The target is a coil containing protein from an unclassified Caudoviricetes virus.

Target sequence: MSELVTLFIAWQIARVSGLNQAAAISKSARRLRDKTDDKNMRELFVLLSSDISDADKLKCINAMYDKYESEVVNGKTRC

Starting binder: SDEYDELLEAIDSLEDLSPENLDKIVEMWQKVVILIAADPEFRKDPDFLRFKDATEAMKKGISVENNKAAREAFKAIVRKEKASQ

Every structure and outcome here comes from computer prediction, and none is measured.

True or false: the binder's D39->E variant is predicted to bind less tightly than the template (the best design so far, initially the starting binder). False; binding is roughly equal. The longer loop residue reaches the target's M1 and hydrogen bonds to its S2, where aspartate has no steady partner. Binder L35 loses target V5, perhaps offsetting this, and the template stays.

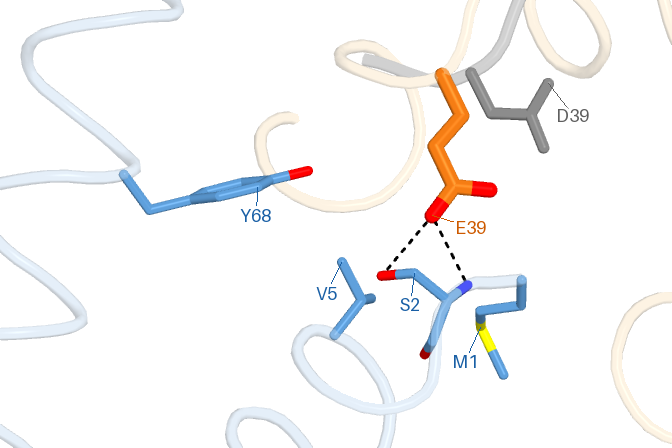
D39->E near target M1 and S2, with the old side chain gray, the new one orange and target residues blue. Dashes in these pictures mark polar contacts in a single prediction; the text counts only contacts that most of the models share.

Does E6->L strengthen predicted binding? No, it gets weaker. In the binder's first helix, E6 forms salt bridges with target K27 and R31. Leucine cannot, and lies against target Q21, A24 and I25 instead, which suggests a shifted pose.

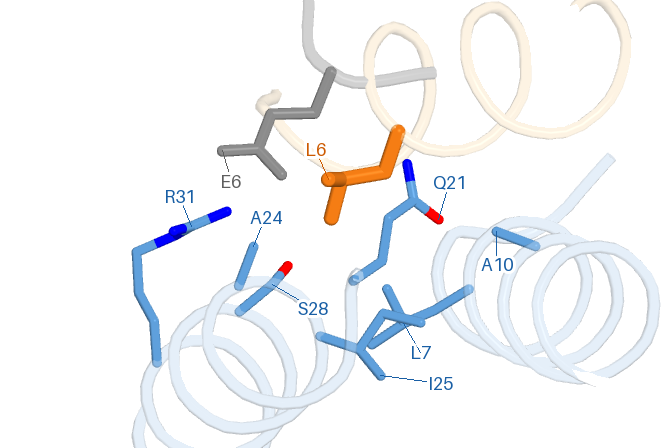
E6->L with target Q21, A24, I25 and R31.

Is E3->R/K31->N predicted to be a stronger binder than the template? No, equivalent. In the first helix, R3 trades a salt bridge with target K35 for hydrogen bonds to the backbone of target M1 and S2. In the second, N31 leaves target Y65 and hydrogen bonds to target Q12. Gains and losses may cancel, and neither mutation is kept.

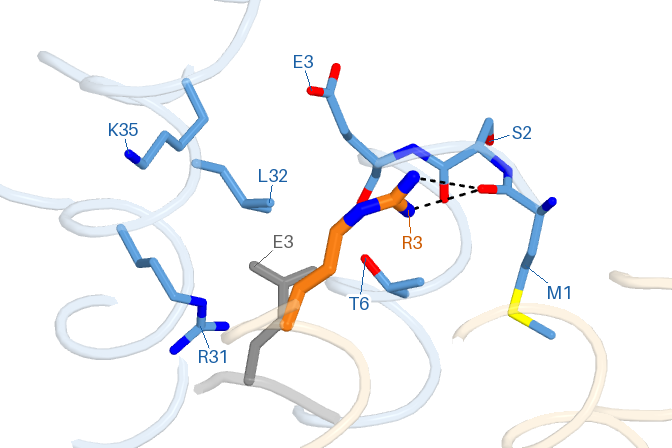
E3->R with target M1, S2, T6 and K35.

Does predicted binding get worse or better with A10->I? Much worse, most likely. Binder A10, in the first helix, rests against target I13, and with isoleucine no reliable complex emerges. A side chain that branches right beside the backbone may fit this spot poorly.

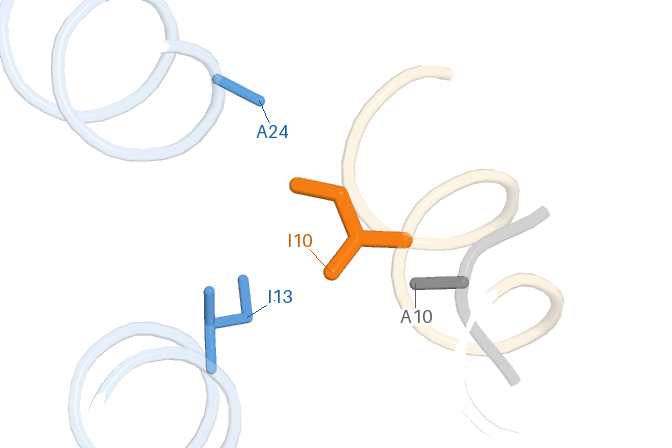
A10->I with target I13 and A24.

True or false: M28->V/L35->F is expected to bind less tightly than the template. True, by a wide margin, and its placement on the target is uncertain. Both positions lie in the binder's second helix, where M28 touches target Q12, I13 and V16, and L35 nestles among target V5, F8, Y65 and Y68. Valine may fall short or phenylalanine may crowd its site; this step cannot tell which.

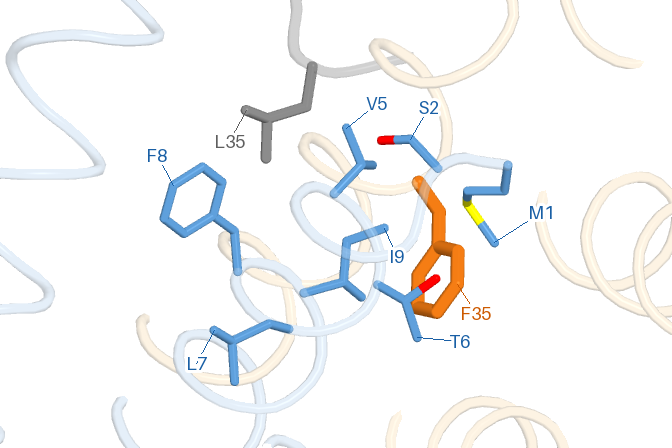
L35->F, laid onto the template's pose, with target V5, F8 and I9.

Does I34->F strengthen binding in the model? Yes, it does. Binder I34, in the second helix, only grazes target V72, whereas the ring lies against both V72 and E69. Covering more surface probably outweighs the contacts that binder K31 and L35 lose with target Y65 and V5, respectively. This variant becomes the template.

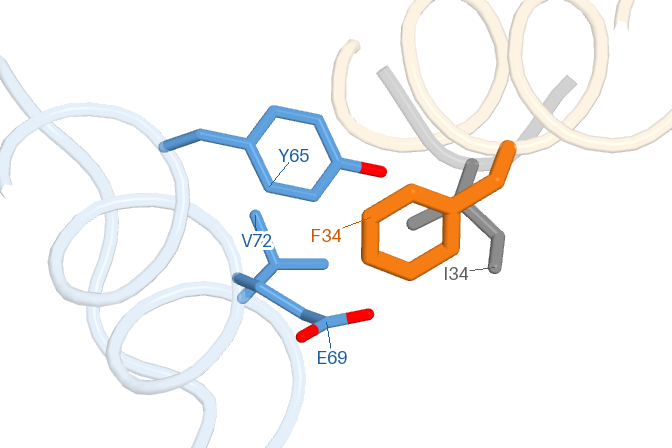
I34->F with target Y65, E69 and V72.

Is E6->D/S13->E a stronger predicted binder than the template? Yes, stronger. The shorter D6 keeps both salt bridges to target K27 and R31, while binder S1 and E3 gain contacts with R31 and binder Q85 hydrogen bonds to target K35. Further along the first helix, S13 just brushes target S17, and E13 has no steady partner. A closer fit at the basic patch may explain the gain, though neither mutation can be credited alone. Both join F34 in the template.

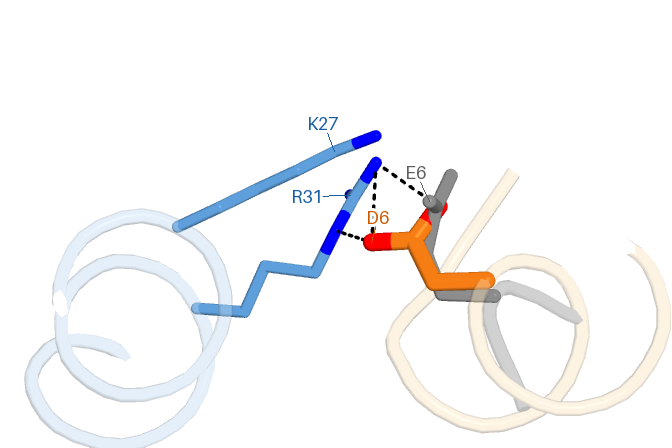
E6->D with target K27 and R31.

Can you tell whether E3->D/A10->D makes modelled binding worse or better? Worse, most likely. Binder D3 forms salt bridges with target R31 and K35 but no longer leans on L32, and binder S1 loses its hydrogen bonds to R31. Binder D10 puts a charge against the hydrophobic target I13, which is plausibly costly, though either mutation could be responsible.

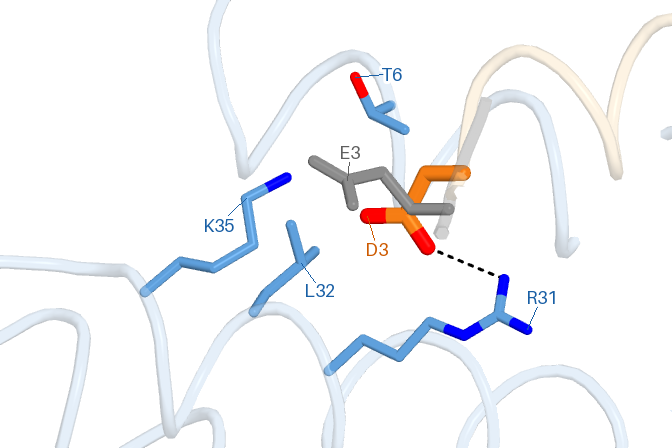
E3->D with target T6, R31, L32 and K35.

True or false: E3->P/K31->R binds less tightly than the template in the prediction. True. Binder P3 still touches target R31, L32 and K35, but gives up T6 and the salt bridge to K35. The binder's new R31 hydrogen bonds to target Q12 yet, like lysine, holds a positive charge near target R15. The lost salt bridge is a possible cause.

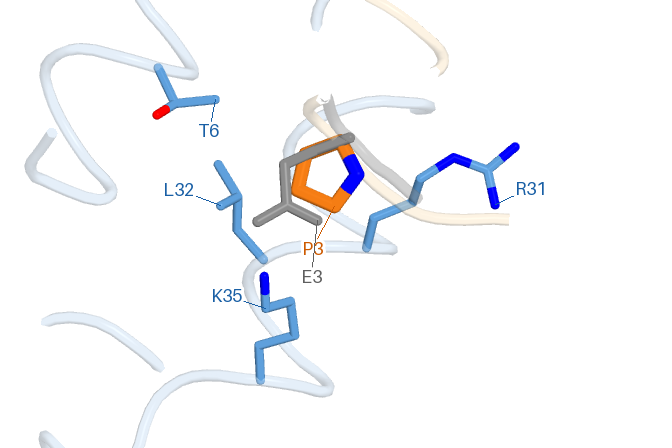
E3->P with target T6, R31, L32 and K35.

Does L35->D/R43->Q strengthen computed binding? No, it gets far weaker, with no dependable pose. Binder R43, in the third helix, hardly reaches target K76, while L35 sits against the rings of target F8, Y65 and Y68. A charge among those rings is the likelier problem, though it is not tested alone.

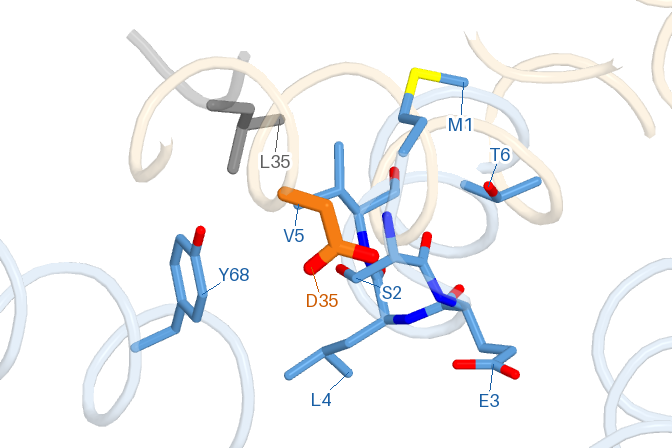
L35->D, laid onto the template's pose, with target V5, T6 and Y68.

Is D6->H/E27->D expected to be a stronger binder than the template? No, equivalent. Binder H6 stays against target R31 but loses both salt bridges. In the second helix, D27 forms one with target R15, which E27 scarcely touches, and binder E3 forms another with target R31. These new pairs may make up for the lost ones. The template is unchanged.

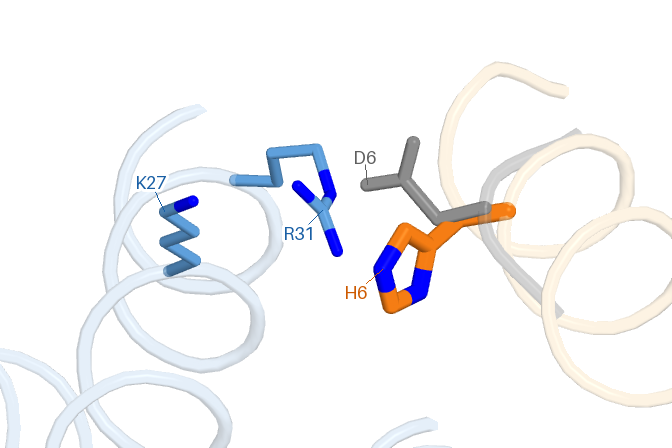
D6->H with target K27 and R31.

Is predicted binding worse or better with E3->P alone? Worse, most likely. Proline again loses target T6 and the salt bridge to target K35, so this mutation is enough to do harm without K31->R. Charge may not be the whole reason, since arginine is tolerated here alongside K31->N. Proline also lacks the reach and hydrogen bonding of the longer side chains.

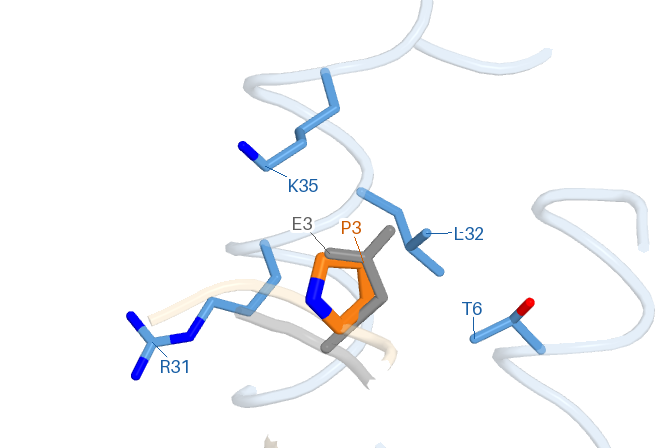
E3->P with target T6, R31, L32 and K35.

True or false: A10->L is predicted to bind less tightly than the template. False; binding is roughly equal. Binder L10 keeps target I13 and adds target A10, while its neighbor I11 loses target I13. Leucine is as large as isoleucine, so the earlier loss, on an older template, probably reflects shape more than size. Alanine stays.

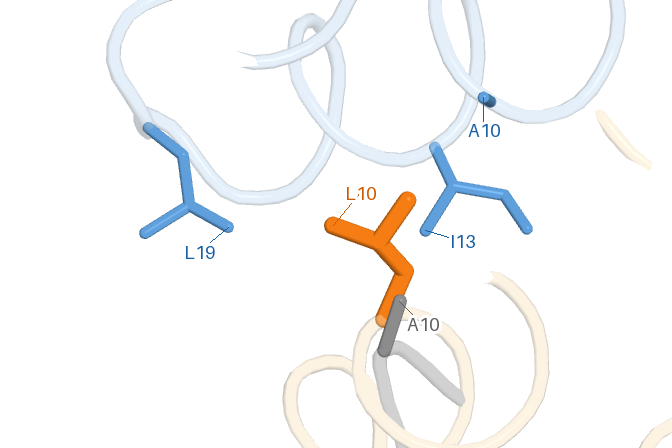
A10->L with target A10, I13 and L19.

Does E3->P/D6->V strengthen the modelled binding? No, it gets much weaker, and the binder finds no convincing position. Together these mutations remove both acids that pair with target K27, R31 and K35. The drop exceeds that of proline alone, suggesting that valine adds to the damage.

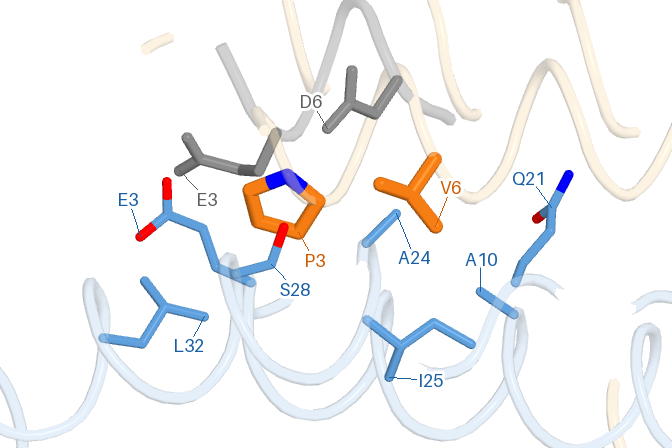
E3->P/D6->V with target Q21, A24, I25, S28 and L32.

Is I25->V a stronger binder than the template, as computed? No, weaker. Either residue at this second-helix position makes only glancing contact with target V16, and binder L14 replaces I11 against target I13. The contacts do not clearly explain the loss.

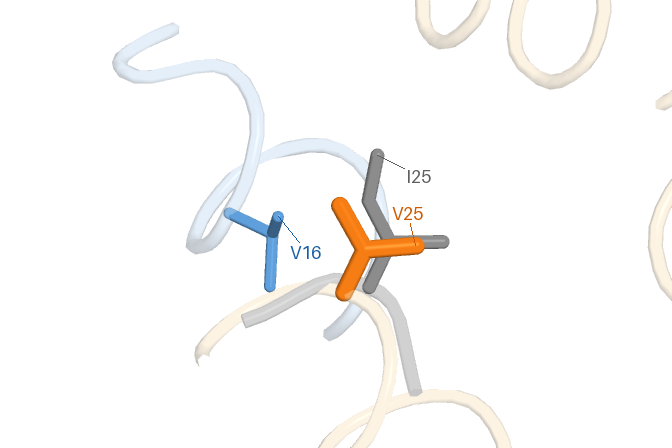
I25->V with target V16.

Would you expect predicted binding to get worse or better with L14->R/L35->Q? Far worse, most likely, with no trustworthy pose. Binder L14, in a loop, rests on target S17, and L35 fills the aromatic site of target F8, Y65 and Y68. Polar glutamine probably suits that site poorly, though arginine may share the blame.

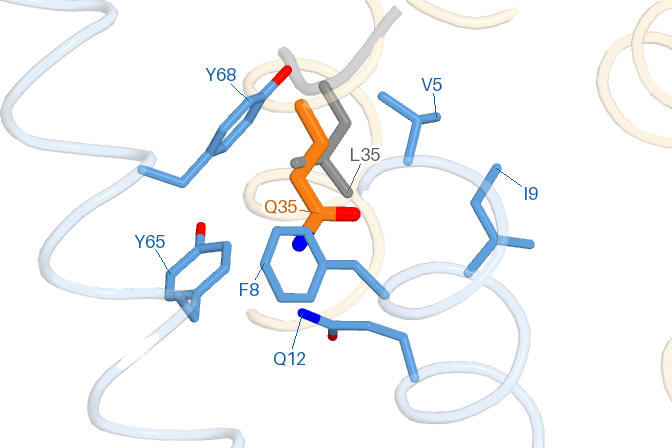
L35->Q with target F8, Y65 and Y68.

True or false: L7->W/I36->H binds less tightly than the template in the model. True, much less. In the first helix, L7 touches target I9 and A10, and tryptophan spreads onto M1, T6 and I13 as well. In the second, H36 keeps target M1 but loses I9, while binder E3 slips off target L32. More contact need not mean a better fit: the bulky ring may displace the helix, or histidine may be too polar beside I9.

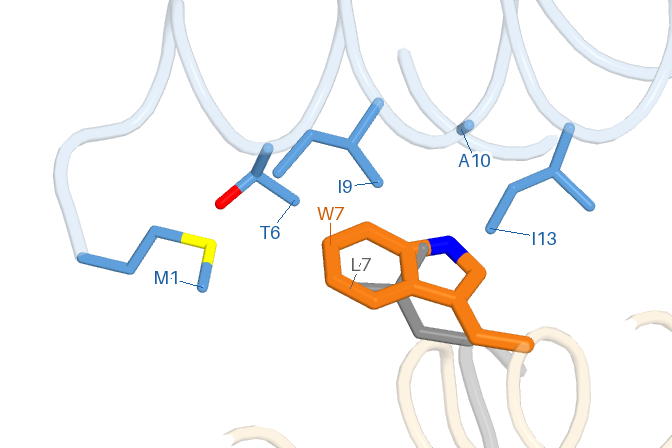
L7->W with target M1, T6, I9, A10 and I13.

The best design overall carries E6->D/S13->E/I34->F. It is predicted to bind better than the starting binder, with a confidently modelled interface.

Final binder: SDEYDDLLEAIDELEDLSPENLDKIVEMWQKVVFLIAADPEFRKDPDFLRFKDATEAMKKGISVENNKAAREAFKAIVRKEKASQ

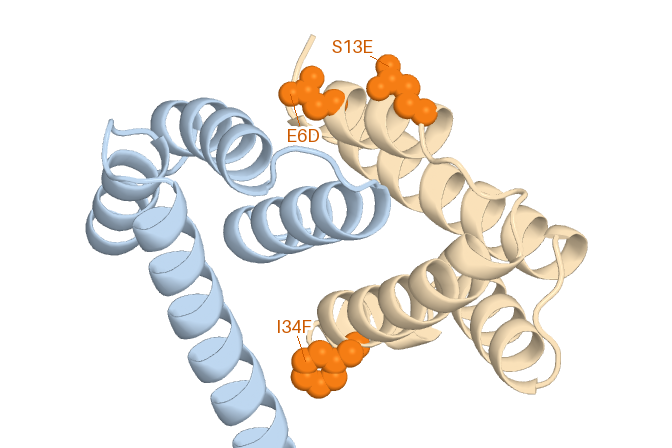
The final complex, with the target pale blue, the binder pale orange and the side chains that differ from the start as orange spheres.

For this target, the predictions favor a hydrophobic center. Binder L7, A10, I11, M28, V32, I36 and F74 cover the stripe formed by target I9, A10, I13 and V16, while binder Y4, F42 and E81 surround target M1. Binder L35 meets target F8, Y65 and Y68, and every variant replacing it fares far worse, although each carries a second mutation. Beside it, an aromatic ring at binder position 34 improves predicted binding against target E69 and V72.

Next to this center, the predictions favor acids facing target K27, R31 and K35: glutamate at binder position 3 and aspartate at 6, the latter adopted together with E13. Losing one acid can be tolerated when new polar contacts appear. Position 10 accepts alanine or leucine, and position 25 prefers isoleucine to valine. The mutations to avoid are proline at 3, leucine at 6 and isoleucine at 10. Paired mutations also caution against removing both acids, adding bulk at 7, or placing polar side chains at 10, 35 or 36.